# A helical minibinder against a bacterial nucleotidyl transferase domain

A histidine projects from a helix in the middle of this site, with basic residues and a patch of aspartates nearby. It belongs to a bacterial polymerase nucleotidyl transferase domain-containing protein, the target of a 74-residue minibinder. All structures and binding effects here come from prediction, not experiment.

Target sequence: MITTEKDTGLMKIPQGLTKAQFDDVATLLRSEAGHIGDDILVHGSRAKGNASAKSDIDFAIRVPHEKFDAMIKSRFGSPNPDSAKFRTMQHAVSTGKIQAGEAGLRAVRRELQKRLGMKADLSVIRTGGHFDQGPYIPIP

Starting binder: QEEEIEELLEEFFEIAQRAISGDDDEEFLEEFNRLLKRFAELVDEYDDEDYDAEELAEFFKDMIKYYRRRRRRR

The two are predicted to dock like this:
Amino acid sequence: MITTEKDTGLMKIPQGLTKAQFDDVATLLRSEAGHIGDDILVHGSRAKGNASAKSDIDFAIRVPHEKFDAMIKSRFGSPNPDSAKFRTMQHAVSTGKIQAGEAGLRAVRRELQKRLGMKADLSVIRTGGHFDQGPYIPIP
Amino acid sequence: QEEEIEELLEEFFEIAQRAISGDDDEEFLEEFNRLLKRFAELVDEYDDEDYDAEELAEFFKDMIKYYRRRRRRR
């Protein structure tokens, strides 16, 4: 099923990337993060088209609420309520974003940066959460 | 080594709370960057693969922005 809002975005390349670069990192993301989910997208300024040369590129794997909660449990466990880890977990739950390192994707995020020559963010985001905001460019 | 990193993270949370309350001046940013530099030095010194200074900086920037917007919209 194709939504009308996503039709134009499905043909777009994130601002500042070539098609070859985008295809390359999409293959990497499918291979290394596809086990988390298949709804992988670019968001932020390079999806909006208002990025500067210094802007990072924002990649996310978007997952349903149940999957997000399961990842919180598996990655954070039951941290001591007085710890920084607990506070980090609380804010991940509140914002609906698990960063690359907490999701086991730090090496993938660093490889994205290497291949693209720009700062890259990679995260798991909760459908309907704060970071689930358009416009998006889905990876191929 | 865990204790030092935990203490530094607590300092990050403390200054983030001040920034959420609207303290957004140059002195806040200088304090944040100083803590980030020290964090990066500790991670490098301990060769600790569990942490990344770039990701930490992004975490706190996102958190501050998120809570500021929610406060303003209430």

Binder helix 1 lies against target Ala84 and Arg87, an acidic loop meets Arg106, and helix 3 crosses the histidine, His91. Each variant is compared with the template, the best design so far. Mutated residues are always the binder's, and their contact partners the target's.

## Helix 1 and the aspartate patch

The first variant, p.Glu6Ser + p.Leu9Arg + p.Phe13Trp, changes three residues resting on Ala84, with Glu6 also touching Ser83 and Phe13 touching Arg87. Computed binding goes down sharply, and no reliable pose emerges. Bulkier side chains may fit poorly against the small alanine.

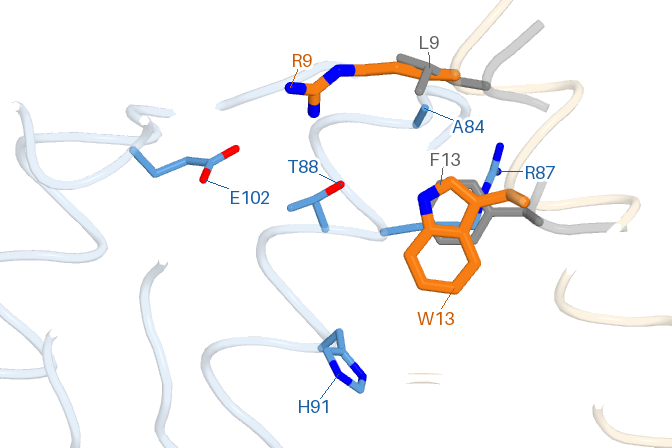
Binder p.Phe13Trp and p.Leu9Arg near target Ala84 and Arg87, with old side chains gray, new ones orange and target residues blue. Only one of the repeated predictions is pictured each time, with dashes for its possible hydrogen bonds; the text goes by what most predictions agree on, which may be fewer bonds.

In p.Glu6Asp + p.Glu58Lys + p.Met63Arg, the outgoing Glu6 touches Ser83 and Ala84, Glu58 faces target Asp56, Asp58 and Asp121, and Met63 lies on His91. This is a better predicted binder and becomes the template. Lys58 forms salt bridges with Asp56 and Asp58, Arg63 adds a hydrogen bond to His91, and Asp6 has no stable partner. Turning repulsion into attraction probably helps, though the mutations are not tested separately.

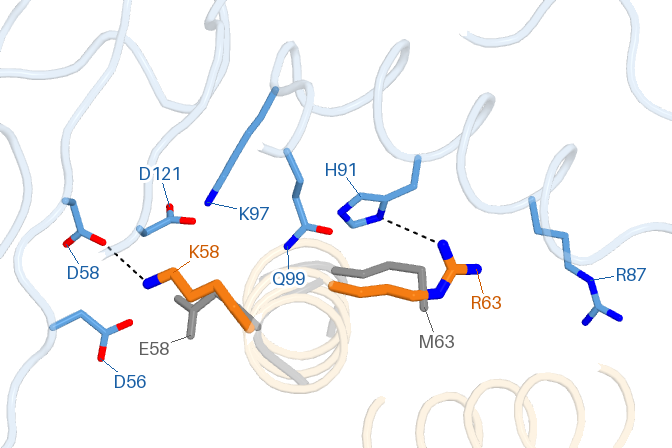
Binder p.Glu58Lys and p.Met63Arg with target Asp56, Asp58, Asp121 and His91.

## Around target Arg87 and His91

With p.Glu10Gly + p.Gln17Asp + p.Phe59Met, the binder gives up Glu10's salt bridge to Arg87, an unengaged glutamine, and a ring lying on Thr88, His91 and Gln99. The variant scores below the template. Asp17 takes over Arg87 and Asp6 reaches Ser83 and Ala84, but Met59 misses Thr88, perhaps filling that surface less well.

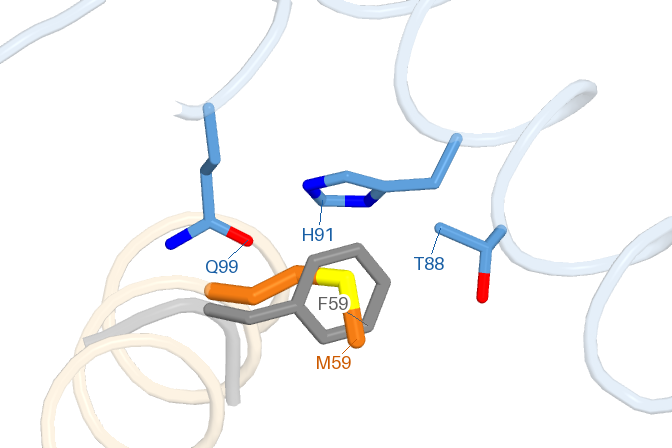
Binder p.Phe59Met with target Thr88, His91 and Gln99.

Next, p.Phe59Met + p.Arg63Tyr + p.Tyr67Gln replaces that same ring, the hydrogen bond donor to His91, and a tyrosine grazing His91 and Ser94. It is far inferior by the score. Met59 now misses His91, Tyr63 rests on it without hydrogen bonding, and Gln67 finds no partner. A looser hold on the histidine is a plausible cause.

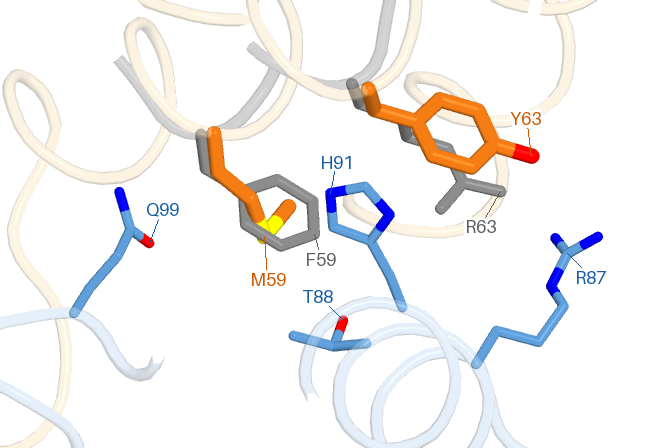
Binder p.Phe59Met and p.Arg63Tyr around target Thr88, His91 and Gln99.

Back on helix 1, p.Leu9Ile + p.Glu10Asp + p.Phe13Gln alters Leu9 on Ala84, Glu10's bridge to Arg87, and Phe13, which covers both. The result is a much poorer predicted binder, with uncertain placement. As in the first variant, Leu9 and Phe13 are both replaced, suggesting that this nonpolar contact matters.

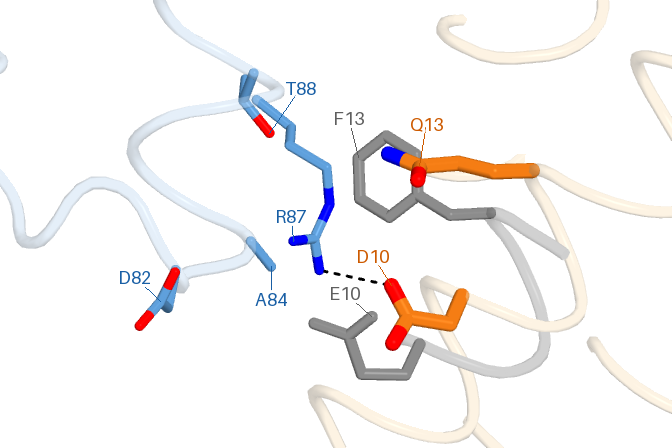
Binder p.Phe13Gln and p.Glu10Asp near target Ala84 and Arg87.

The variant p.Glu10Asp + p.Asp62Glu + p.Tyr67Lys involves the Arg87 bridge, Asp62's contacts with Lys97 and Phe131, and the lightly engaged Tyr67. Computed binding goes down steeply, leaving no trustworthy pose. Shorter Asp10 might miss Arg87, or Lys67 might disfavor this basic surface.

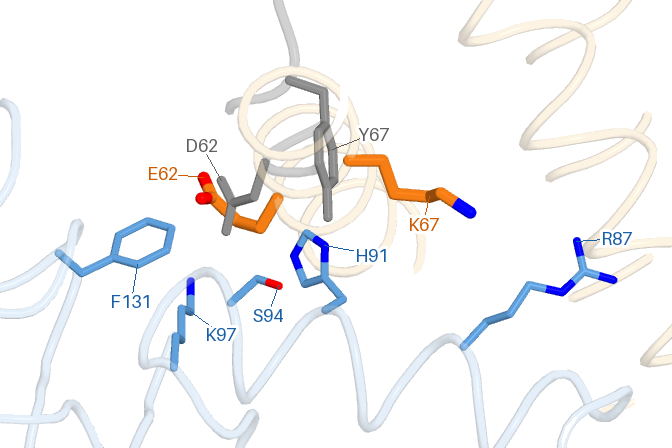
Binder p.Asp62Glu and p.Tyr67Lys, overlaid on the template's pose, with target His91, Ser94, Lys97 and Phe131.

## The arginine cluster

In p.Glu54Leu + p.Glu55Gln + p.Phe59Met, the central ring changes along with two acids. Glu54 binds Arg109 and Gln113, while Glu55 bridges Arg106 and Arg109 and hydrogen bonds to Gln99 and the Gly101 backbone. The variant scores far below the template and cannot be placed reliably. Neutralizing both acids probably leaves the arginines short of countercharge.

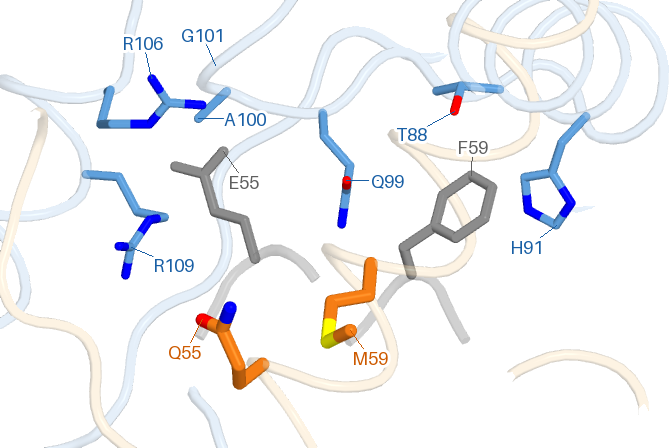
Binder p.Glu55Gln and p.Phe59Met, overlaid on the template's pose, with target Gln99, Gly101, Arg106 and Arg109.

Then p.Phe13His + p.Asp52His + p.Tyr67Gly replaces the ring on Ala84 and Arg87, an aspartate bridging Arg109 and Arg110, and the tyrosine near His91. It is a far poorer predicted binder, again without a dependable pose. Lost charge, lost nonpolar packing and a helix-loosening glycine could each contribute.

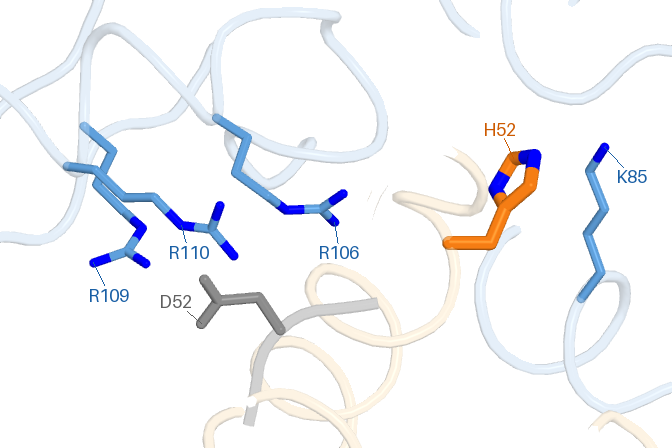
Binder p.Asp52His, overlaid on the template's pose, with target Arg106, Arg109 and Arg110.

## Target Lys97 and the Ala84 helix

In p.Glu7Ala + p.Leu9Gln + p.Asp62Glu, Glu7 has no steady partner, Leu9 touches Ala84, and Asp62 meets Lys97 and Phe131. Computed binding goes up, and this becomes the template. Gln9 and Glu62 keep their predecessors' partners, with Glu62 also nearing the like-charged Asp121, so the contacts do not explain the gain. Evidently Leu9 is replaceable, and Glu62 is tolerated in this company.

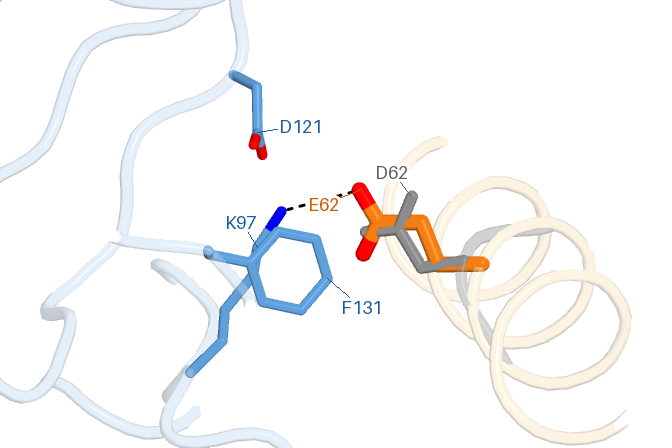
Binder p.Asp62Glu with target Lys97, Asp121 and Phe131.

The combination p.Glu10Gly + p.Gln17Asp + p.Phe59Met returns on this template, where Glu10 binds Arg87 and the Ala84 backbone, Gln17 is free, and Phe59 covers Thr88, His91 and Gln99. It scores about level, and the template stays. Again Asp17 takes Arg87, Asp6 engages Ser83 and Ala84, and Met59 misses Thr88. Gains and losses may cancel.

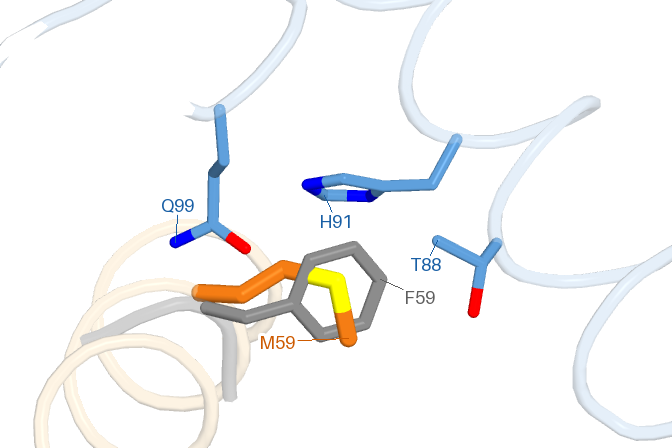
Binder p.Phe59Met beside target Thr88, His91 and Gln99.

With p.Glu49Asp + p.Glu55Gly + p.Glu62Asn, the changes fall on a backbone hydrogen bond to Arg106, Glu55's network with Gln99, Gly101, Arg106 and Arg109, and the Lys97 bridge. The variant is markedly inferior by the score, with no credible pose. Removing two salt-bridging carboxylates is the likely cost.

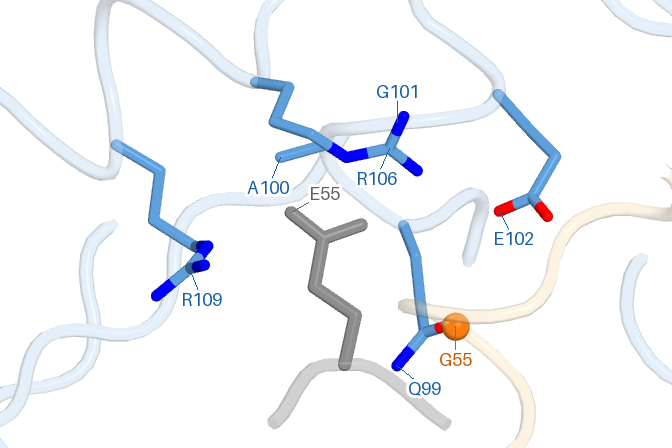
Binder p.Glu55Gly, overlaid on the template's pose, with target Gln99, Gly101, Arg106 and Arg109.

In p.Glu10Gly + p.Gln17Asp + p.Arg74Gln, only Glu10, on Ala84 and Arg87, has steady contacts to lose. This is a much better predicted binder and the new template. Asp17 bridges Arg87, Asp6 engages Ser83 and Ala84, and binder Glu2 gains Lys85, while Gln9 leaves Ala84 and two loop hydrogen bonds to Arg106 disappear. Helix 1 seems to reseat. Gln74 has no stable partner, and the advantage over the earlier Gly10 and Asp17 variant on the same template could reflect keeping Phe59, trimming positive charge, or both.

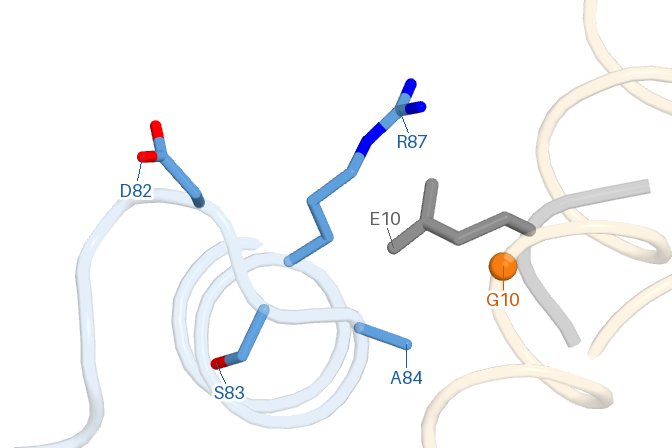
Binder p.Glu10Gly near target Ser83, Ala84 and Arg87.

## The acidic loop and helix 3

The mutations p.Asp17Tyr + p.Asp50Glu + p.Glu54Ala affect salt bridges to Arg87, Arg75 and Arg109, respectively. Computed binding goes down heavily, and the pose is uncertain. Losing two acids probably matters, although lengthening the third could too.

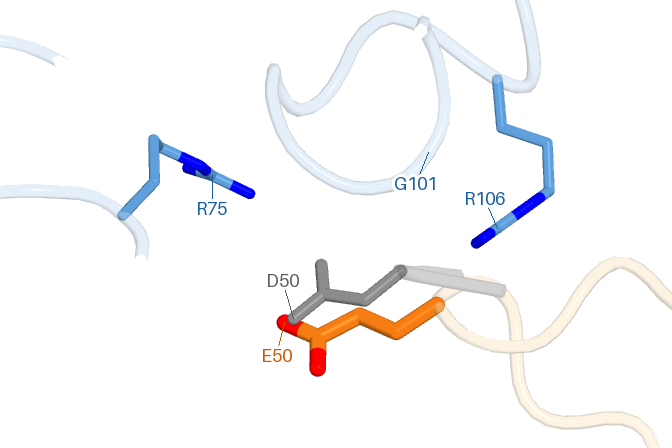
Binder p.Asp50Glu with target Arg75, Gly101 and Arg106.

In p.Leu56Thr + p.Phe59Met + p.Arg69Glu, two unengaged residues change alongside the ring on Thr88, His91 and Gln99. Computed binding is essentially unchanged, so the template stands. Met59 keeps His91 and Gln99, Thr56 brushes Gln99, Glu69 brushes His130, and binder Asp47 picks up Arg106. Methionine appears tolerable here, possibly with compensation from elsewhere.

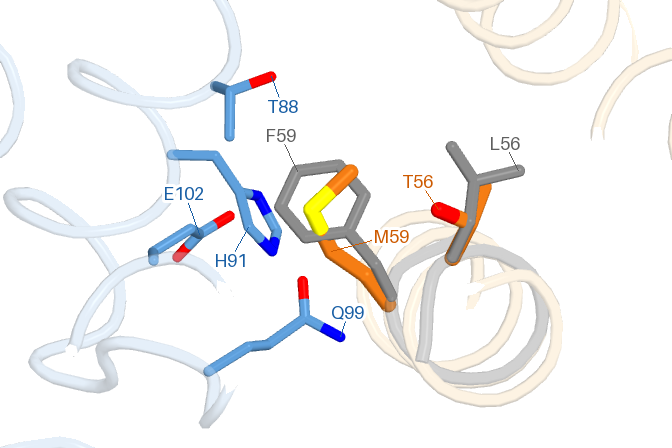
Binder p.Phe59Met and p.Leu56Thr with target Thr88, His91 and Gln99.

The variant p.Phe13Met + p.Glu55Asp + p.Glu62Arg alters the ring on Ala84 and Arg87, the glutamate spanning Gly101 and Arg109, and the partner of Lys97. It scores far below the template, without a convincing pose. Arg62 would face a like charge, and Asp55 may be too short to span its partners.

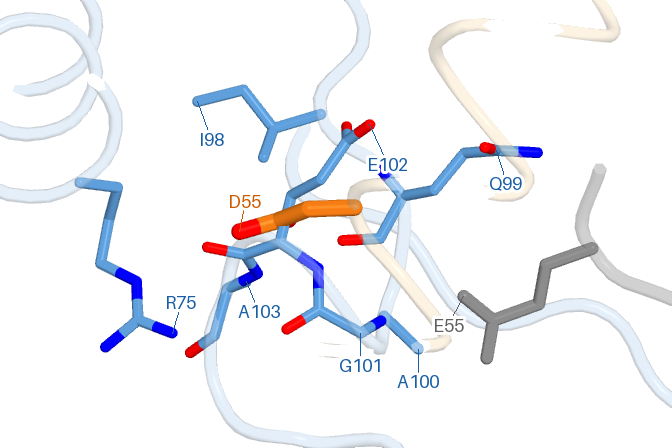
Binder p.Glu55Asp, overlaid on the template's pose, with target Gln99, Ala100 and Gly101.

In p.Glu55Gln + p.Lys58Arg + p.Phe59Glu, the old residues hold Arg109 and Gly101, the three aspartates, and the surface around His91. The variant is greatly inferior by the score and has no reliable placement. Arg58 preserves its charge, so suspicion falls more on neutralizing Glu55 and putting a carboxylate where a ring sat.

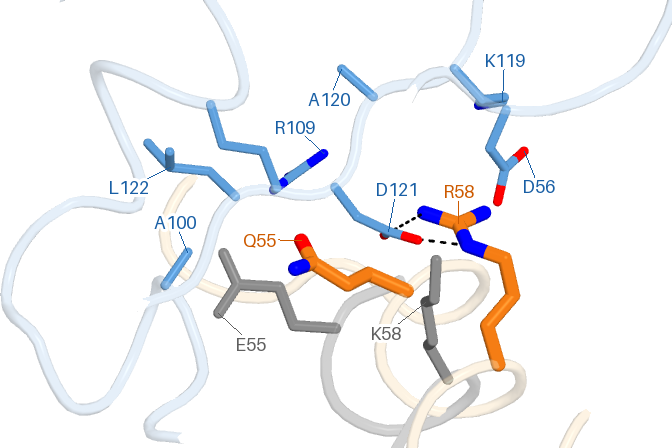
Binder p.Lys58Arg and p.Glu55Gln near target Asp56, Asp121 and Arg109.

## The whole interface

The best design, a far better predicted binder than the start and confidently placed, carries p.Glu6Asp + p.Glu7Ala + p.Leu9Gln + p.Glu10Gly + p.Gln17Asp + p.Glu58Lys + p.Asp62Glu + p.Met63Arg + p.Arg74Gln.

Final binder: QEEEIDALQGEFFEIADRAISGDDDEEFLEEFNRLLKRFAELVDEYDDEDYDAEELAKFFKERIKYYRRRRRRQ

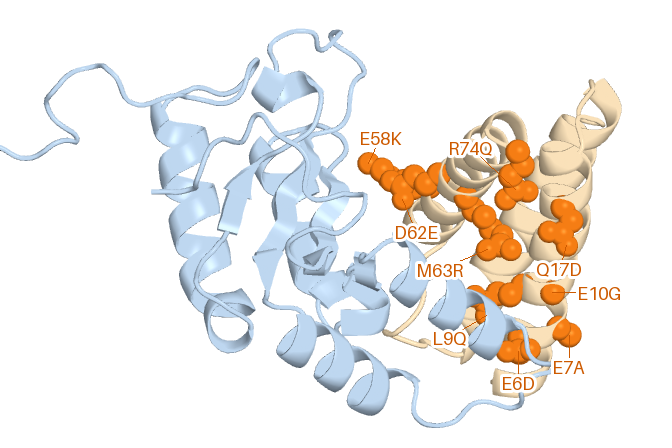
The final complex, target pale blue and binder pale orange, with side chains that differ from the start as orange spheres.

The predictions favor matching this target's charges locally, though mutations always came in groups and each assignment is an inference. Binder Asp17 answers target Arg87, Asp50 answers Arg75, and Glu62 answers Lys97, while Asp52, Glu54 and Glu55 serve the cluster around Arg109. The target's aspartate patch calls for the opposite charge, supplied by binder Lys58.

Between the salt bridges, the models favor binder Phe13 on target Ala84 and Arg87, Phe59 across Thr88, His91 and Gln99, and Arg63 hydrogen bonding to His91. Methionine at binder position 59 is at best neutral in the combinations tried. Every variant that replaces Phe13 or Glu55 scores far lower, so the predictions argue against disturbing those two, removing acids from the arginine cluster, or facing target Lys97 with a positive charge.